# Designing a minibinder for a DUF4160 protein

The target is a DUF4160 domain-containing protein from Hyphomicrobiales.

Target sequence: MPVVAMVDGVKIEFYPDEHPPPHFHARYAEHVAQIEIRTAKVLRGSLPPAKLGRVLSWASRHYMGLMDAWTAVEELRKPEKIDD

Starting binder sequence: QIWTKYRTKDGKILAIAEDGDDAYALNATKMKNGIFVFAYKELSKSELKKPKMTLVDLDTDETIEVPKSELTFLGEVSQLSFDFQ

Computed backbone of the complex, before any changes:
């Protein structure tokens, strides 16, 4: 699956063919959470608290990059890596 | 994991989770364009016992101290969500 970033060991992934609202998957070991980009709502799953906090803080600083990655996978293109 | 949520005096949301001797603070607000902004800080167990908390100010990105007396308890949740409406 396309990984666009690594945040404190959490992989930030985008999957094609997923329903709105725009979201990403945050994977850390056996934990996977679906996180809405606009609102930072955890739509499904969970992360350990320290990982979730770091991911949400990071995501709020990279809103446009995350939305661009969502658009890319909607269009069946490889999303670009998101720089820190 | 249980998150205890508070509203700050200036209307932001603070969520605190504890795990053993560690604690995690997530400070959040909704910007005018509707996008949420977060700051994250790890806290010590001793810091949680004090009458004030050290947070990252979402407006300045600087560390500030916030008295716990200024926080309004909103509840406890097992899954974080940020709904300011």
């Amino acid at each position: 699956m396309p990984v666009v970033a690594m945040v404190d060991g959490v992989k930030i992934e985008f999957y094609p063919d997923e329903h709105p609202p725009p979201h990403f998957h945050a994977r850390y070991a056996e934990h996977v959470a679906q996180i809405e980009i606009r609102t930072a709502k955890v739509l499904r799953g969970s992360l350990p608290p320290a990982k979730l906090g770091r991911v949400l803080s990071w995501a709020s600083r990279h809103y446009m990059g995350l939305m661009d990655a969502w658009t890319a996978v909607e269009e069946l293109r490889k999303p670009e890596k998101i720089d820190d | 994991q249980i998150w205890t949520k508070y509203r700050t005096k200036d209307g932001k949301i603070l969520a605190i989770a504890e795990d053993g001797d560690d604690a995690y603070a997530l400070n959040a607000t909704k910007m005018k364009n509707g996008i949420f902004v977060f700051a994250y800080k790890e806290l010590s167990k001793s810091e949680l016992k004090k009458p004030k908390m050290t947070l990252v100010d979402l407006d300045t990105d600087e560390t500030i101290e916030v008295p716990k007396s200024e926080l309004t308890f909103l509840g406890e949740v097992s899954q974080l969500s940020f709904d300011f409406q």

Every structure and outcome here is a computed prediction, with nothing measured in a laboratory.

## 1. Tyr24Gln and Phe36Ile

What happens when the binder gives up two aromatic strand residues through Tyr24Gln and Phe36Ile? Predicted affinity decreases. Neither design can be placed reliably on the target, so contacts cannot tell us why. The starting design remains the current lead.

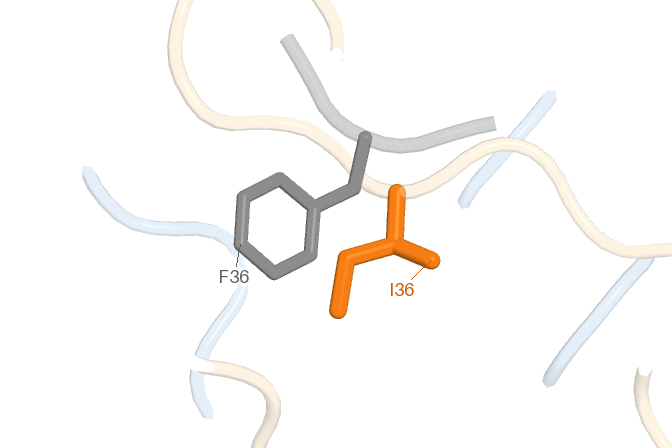
Phe36Ile, with the old binder laid onto the new pose: old side chain gray, new orange, and target residues, blue in other close-ups, too distant to draw. Each close-up shows one of several predicted models, with close polar atoms joined by dashes; only those that persist from model to model count as bonds in the text.

## 2. Ile35Leu

Does shifting a side chain's branch point, with Ile35Leu in the binder's fourth strand, matter? Predicted affinity is essentially unchanged. The binding position stays uncertain, and the replacement is dropped.

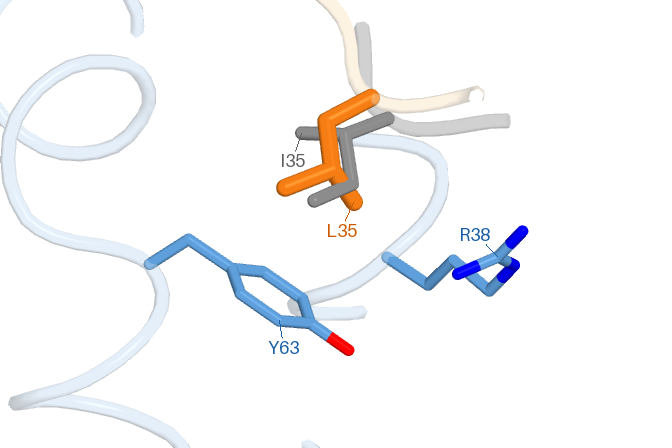
Ile35Leu with target Arg38 and Tyr63.

## 3. Leu26Tyr and Leu80Ala

Suppose Leu26Tyr enlarges a strand residue while Leu80Ala trims a loop residue: what follows? The predicted effect is negative. With no dependable pose, the cause stays unknown, and neither replacement is kept.

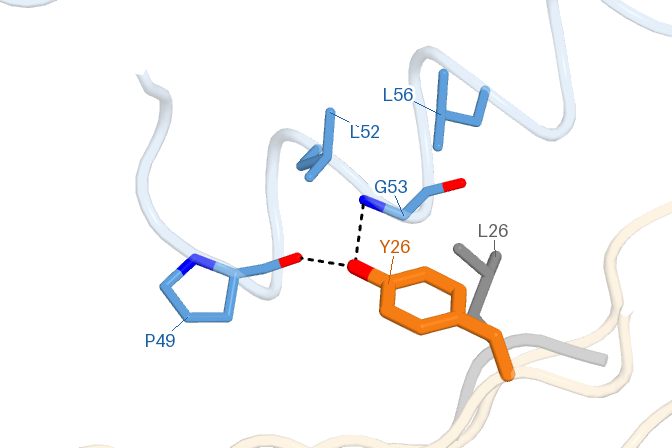
Leu26Tyr with target Pro49, Leu52, Gly53 and Leu56.

## 4. Ser46Glu and Asp61Asn

What about adding a negative charge to the binder's helix with Ser46Glu and removing one from a strand with Asp61Asn? Predicted affinity stays about level. Neither new residue consistently reaches the target, and the current lead stands.

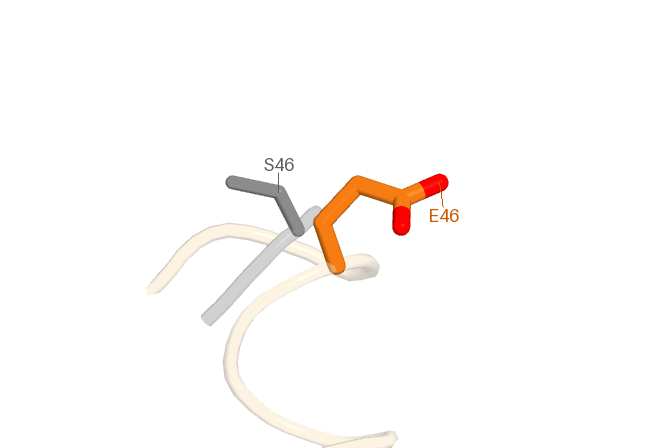
Ser46Glu, with no target residue near enough to draw.

## 5. Gly34Tyr and Ile35Leu

What if Ile35Leu comes with Gly34Tyr in the adjoining loop? Predicted affinity increases greatly, and this becomes the current lead. A defined pose emerges, with binder Tyr34 against target Tyr63 and binder Leu35 against target Thr39.

Tyrosine offers an aromatic surface and a less flexible backbone than glycine, which may help seat the loop. Since Ile35Leu alone made no difference, Tyr34 appears necessary, though it may depend on its leucine neighbour.

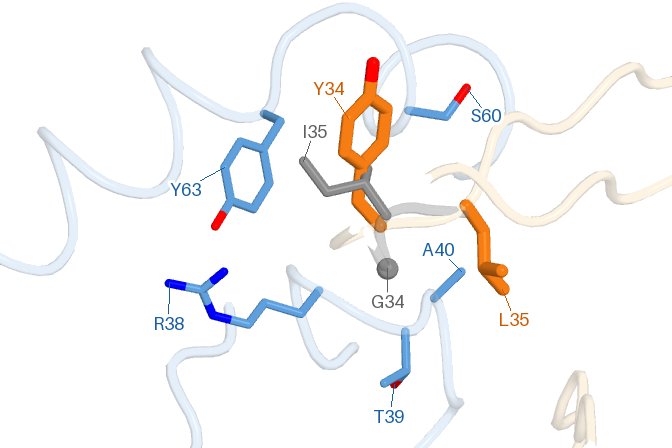
Gly34Tyr and Ile35Leu with target Arg38, Thr39 and Tyr63.

## 6. Gln1Met and Ala17Val

How do two more hydrophobic residues, Gln1Met and Ala17Val, fare? Predicted affinity is far lower, and both are discarded. In the current lead, both positions touch target Pro49, and binder Gln1 hydrogen-bonds to the backbone of target Leu47. The variant has no reliable pose. Branched valine may crowd the proline, but its effect cannot be separated from methionine's.

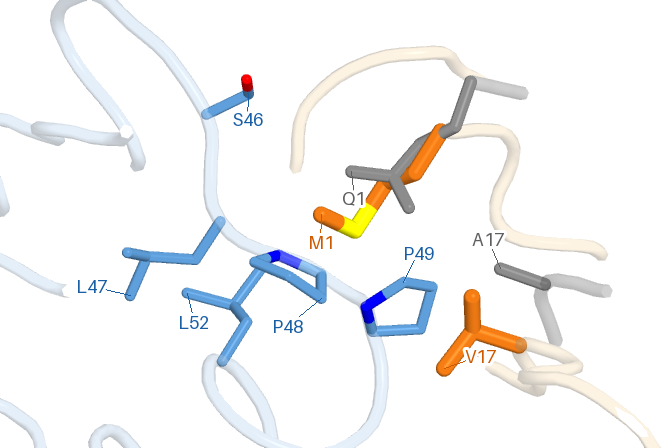
Gln1Met and Ala17Val laid onto the earlier pose, with target Leu47, Pro49 and Leu52.

## 7. Phe36Met and Val66Ile

What would you expect from the strand replacements Phe36Met and Val66Ile? The predicted effect is positive, and both join the current lead. Binder Met36 lies against target Ser60 and Arg61, as phenylalanine did, while binder Phe38 gains contact with that arginine. Binder position 66 makes no lasting contact before or after. Flexible methionine may let the strand settle against the target helix, although neither replacement is tested alone.

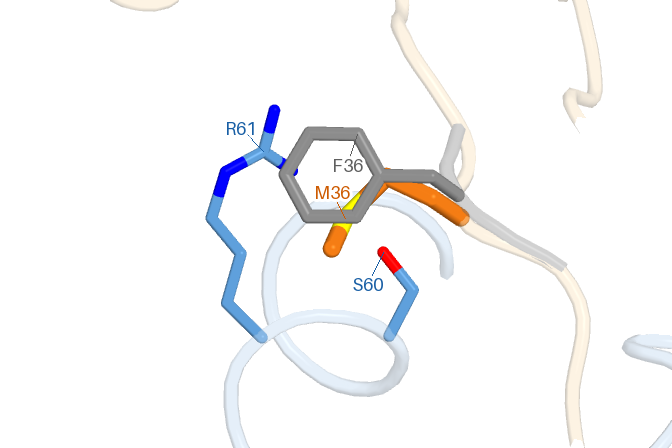
Phe36Met with target Ser60 and Arg61.

## 8. Gln1Glu and Asn33Asp

Does turning two loop amides into acids, Gln1Glu and Asn33Asp, change anything? Predicted affinity holds roughly steady, so the current lead stays. Hydrogen bonds with target Leu47 and Arg38 disappear, while the new residues still touch target Pro49 and Tyr63, respectively. Those bonds seem dispensable, unless the added charges compensate.

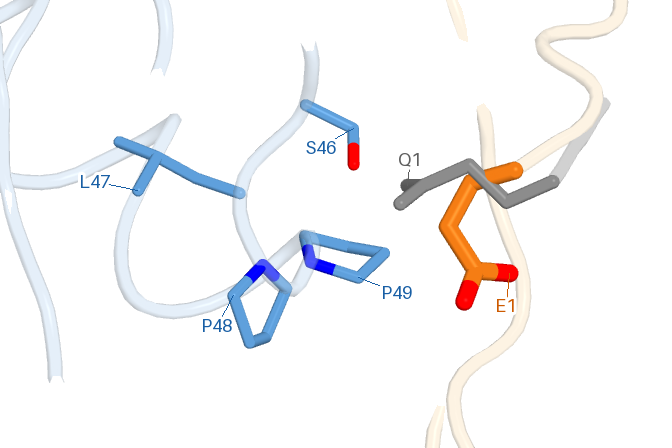
Gln1Glu with target Ser46, Leu47, Pro48 and Pro49.

## 9. Leu58Thr and Ser81Tyr

And the loop replacements Leu58Thr and Ser81Tyr? The predicted effect is neutral, and neither is kept. Binder Leu58 touches target Arg54 and makes a backbone hydrogen bond to it, whereas threonine only grazes it. Binder position 81 meets target Lys41 either way, and binder Gln1 loses its bond to target Leu47. These contacts appear to tolerate some change.

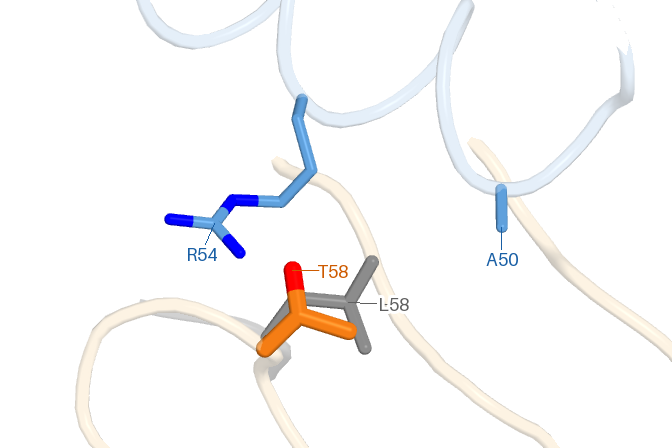
Leu58Thr with target Ala50 and Arg54.

## 10. Tyr34Gly and Leu35Ile

With binder Met36 in place, what does restoring two starting residues through Tyr34Gly and Leu35Ile do? Predicted affinity decreases sharply, leaving the current lead in place. Binder Tyr34 rests on target Arg38 and Tyr63, but glycine scarcely reaches the arginine. Binder Leu35 touches target Thr39 and shares a backbone hydrogen bond with target Arg38, whereas isoleucine meets target Tyr63 in a shifted pose. The tyrosine and leucine together probably keep this strand aligned.

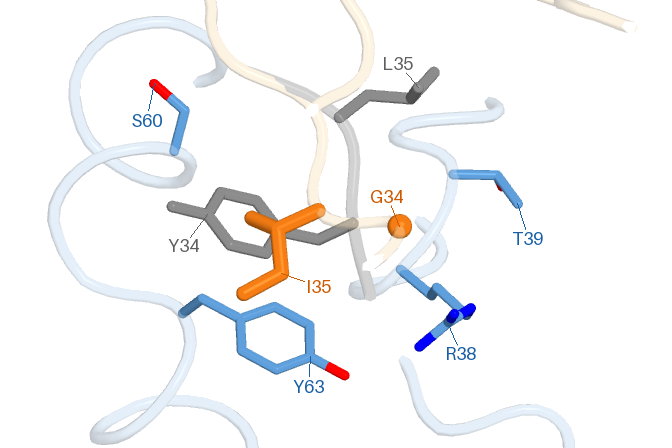
Tyr34Gly and Leu35Ile with target Arg38, Thr39, Ser60 and Tyr63.

## 11. Ala39Asp

How does the binder's fourth strand respond to an acid, Ala39Asp? Predicted affinity is higher, making this the current lead. Alanine touches only target Gly53. Aspartate keeps that contact and adds target Arg54, forming a salt bridge with its side chain and a hydrogen bond to its backbone.

Elsewhere, binder Leu80 gains contact with target Leu52, while binder Gln1, Asp19 and Phe38 lose interactions. Pairing a carboxylate with the positive arginine plausibly outweighs those losses.

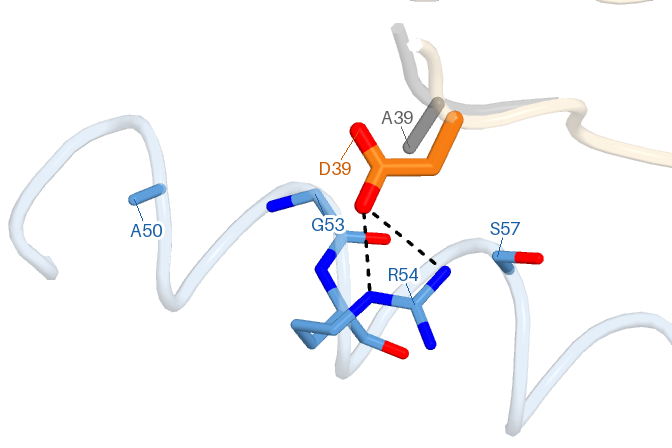
Ala39Asp with target Ala50, Gly53, Arg54 and Ser57.

## 12. Phe38Glu

What about another acid next door, Phe38Glu? The predicted effect is strongly negative, so phenylalanine stays. Its ring only brushes target Arg61, and glutamate finds no consistent partner. However, binder Asp39 loses its packing and backbone hydrogen bond with target Arg54, and binder Val37 its packing with target Ser60. The ring may support the strand's position, or the adjacent acids may repel each other.

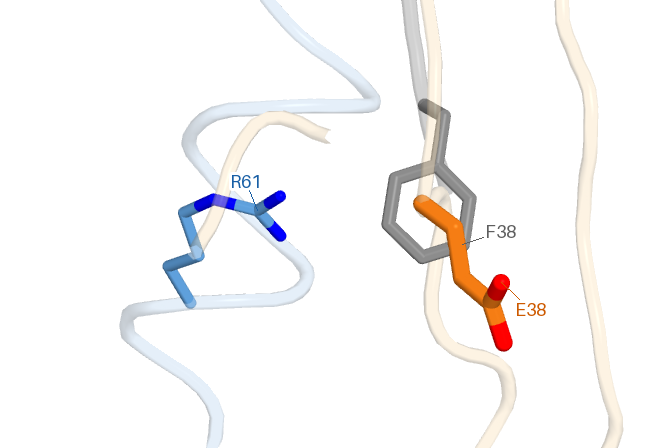
Phe38Glu with target Arg61.

## 13. Leu35Asn and Leu80Arg

What follows when two leucines turn polar through Leu35Asn and Leu80Arg? Predicted affinity is much lower, and both leucines are retained. Binder Leu35 and Leu80 pair their backbones with target Arg38 and Val42 and nestle against target Thr39 and Leu52, respectively. The variant cannot be placed reliably. Nonpolar packing may support those backbone bonds, though either replacement could be responsible.

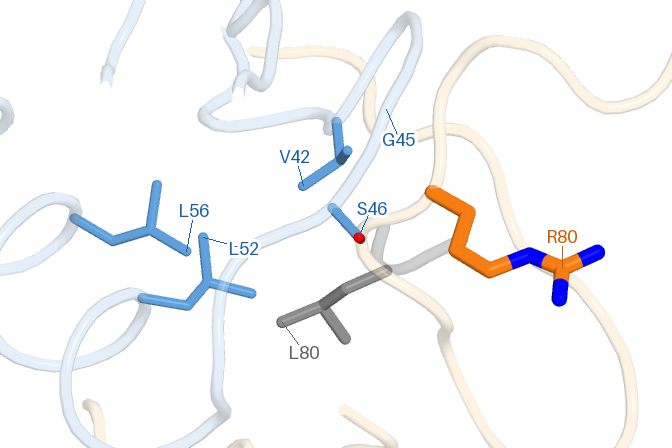
Leu80Arg laid onto the earlier pose, with target Val42, Leu52 and Leu56.

## 14. Leu80Tyr

How does an aromatic replacement, Leu80Tyr, do alone? Predicted affinity decreases steeply, and the current lead stands. Leucine's contacts with target Val42 and Leu52 give way to tyrosine lying along target Leu43, Arg44 and Gly45, hydrogen-bonded to the glycine's backbone. The pose moves, and binder Val37 loses interactions with target Ser57 and Ser60. Tyrosine probably fits poorly in leucine's space, so its new contacts come at the expense of others.

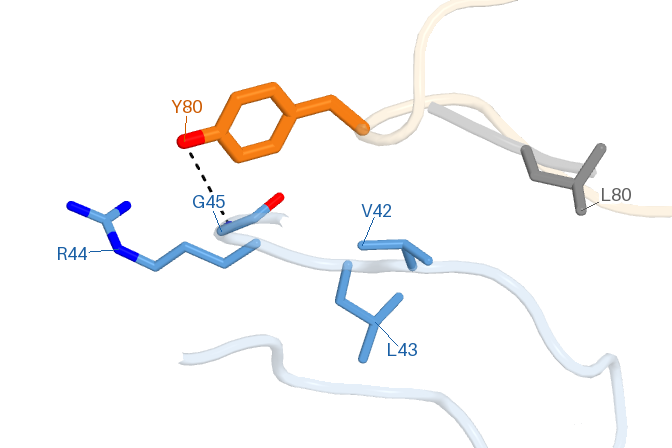
Leu80Tyr, with the old binder laid onto the new pose, beside target Val42, Leu43, Arg44 and Gly45.

## 15. Ala17Phe and Val37Gln

What comes of enlarging two strand residues with Ala17Phe and Val37Gln? Predicted affinity is far lower, and neither is adopted. Binder Ala17 touches target Pro49. Binder Val37 sits against target Leu56, Ser57 and Ser60, with backbone hydrogen bonds to both serines and target Arg61. The pose becomes uncertain, perhaps because phenylalanine crowds the proline or polar glutamine disrupts valine's close fit.

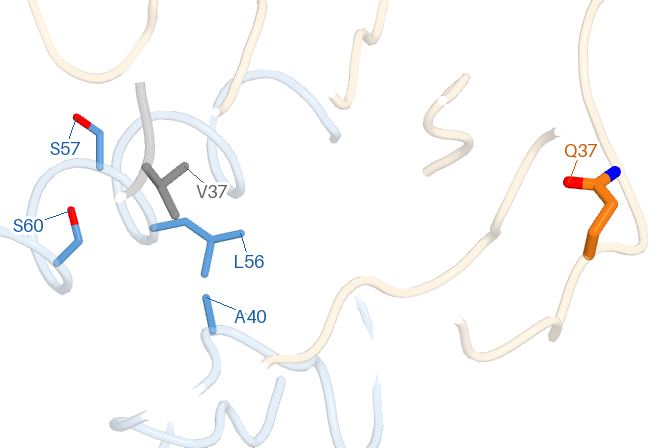
Val37Gln laid onto the earlier pose, with target Ala40, Leu56, Ser57 and Ser60.

## 16. Leu35Phe and Asp39Glu

What if size grows while chemical class is preserved, as in Leu35Phe and Asp39Glu? The predicted effect is large and negative, so both are dropped. The current lead's contacts with target Arg38, Thr39, Gly53 and Arg54 give way to an uncertain pose. The ring may be too bulky, or the longer acid may misplace its charge; this step cannot distinguish them.

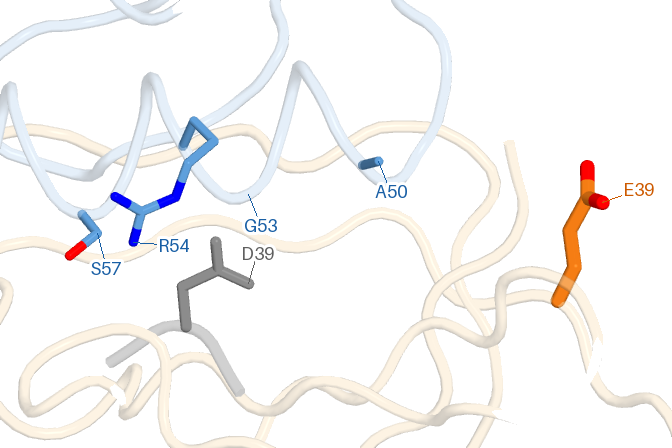
Asp39Glu laid onto the earlier pose, with target Gly53, Arg54 and Ser57.

## 17. Tyr34Gly and Leu35Ile

Now that the binder carries Asp39, how do Tyr34Gly and Leu35Ile fare? Predicted affinity again decreases greatly, and the current lead is unchanged. Tyrosine and leucine together engage target Arg38, Thr39 and Tyr63, and without them no dependable pose remains. The salt bridge apparently cannot substitute for this patch.

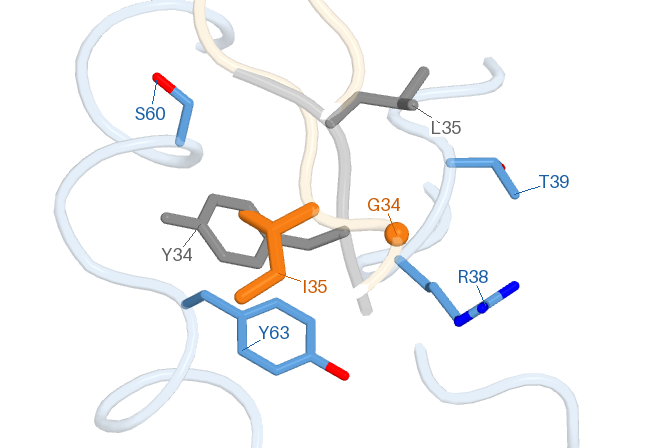
Tyr34Gly and Leu35Ile beside target Arg38, Thr39, Ser60 and Tyr63.

## 18. Trp3Arg and Leu80Phe

What happens when Trp3Arg removes one aromatic residue and Leu80Phe adds another? Predicted affinity is much lower, and neither is kept. Binder Trp3 covers target Pro49 and Leu52, and binder Leu80 meets that same leucine. The variant lacks a reliable pose. A charge on this nonpolar patch, an ill-fitting ring, or both could explain the loss.

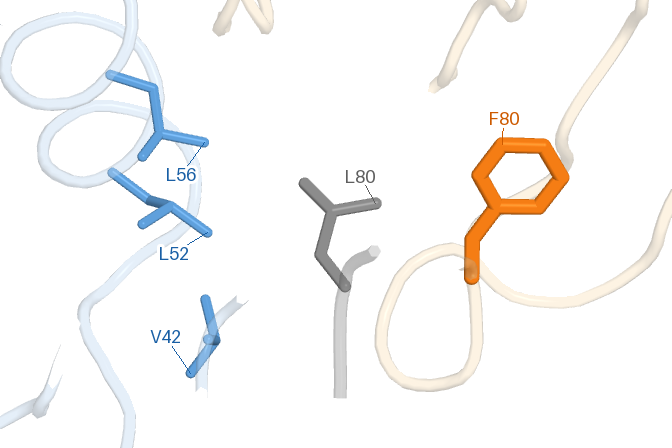
Leu80Phe laid onto the earlier pose, with target Val42, Leu52 and Leu56.

## The resulting design and what the predictions favor

The best design comes from step 11 and carries Gly34Tyr, Ile35Leu, Phe36Met, Ala39Asp and Val66Ile. Its interface is confidently modelled, and its predicted affinity is far higher than the starting design's.

Final binder sequence: QIWTKYRTKDGKILAIAEDGDDAYALNATKMKNYLMVFDYKELSKSELKKPKMTLVDLDTDETIEIPKSELTFLGEVSQLSFDFQ

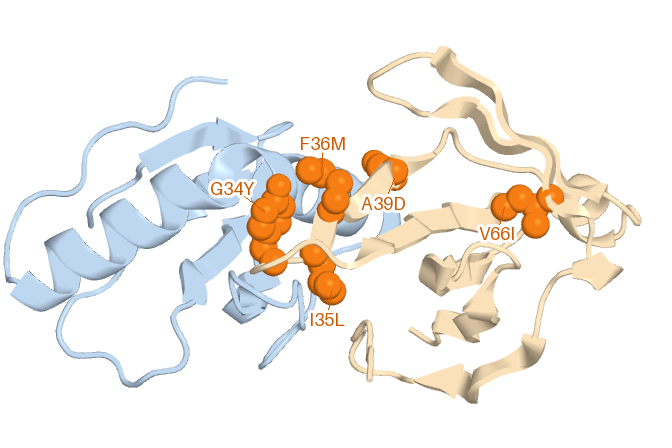
The final complex, with the target pale blue, the binder pale orange and side chains that differ from the start as orange spheres.

So what does this target want? The predictions favor an interface built around binder residues 34 to 39. Aromatic Tyr34 and aliphatic Leu35 together meet target Arg38, Thr39 and Tyr63. The binder's flexible Met36 and compact Val37 follow the target helix, and a short acid at binder position 39 pairs with target Arg54. Binder Phe38 is favored over glutamate despite making little direct contact.

Around target Pro49 and Leu52, the favored binder keeps a broad ring at position 3, a small side chain at 17 and leucine at 80, whose backbone pairs with target Val42.

The predictions argue against restoring glycine and isoleucine at binder positions 34 and 35, against glutamate at 38 and against tyrosine at 80. More tentatively, because these replacements came in pairs, they discourage charge at 3, bulk at 17, polar or aromatic residues at 35, glutamine at 37, a longer acid at 39 and the other replacements tried at 80.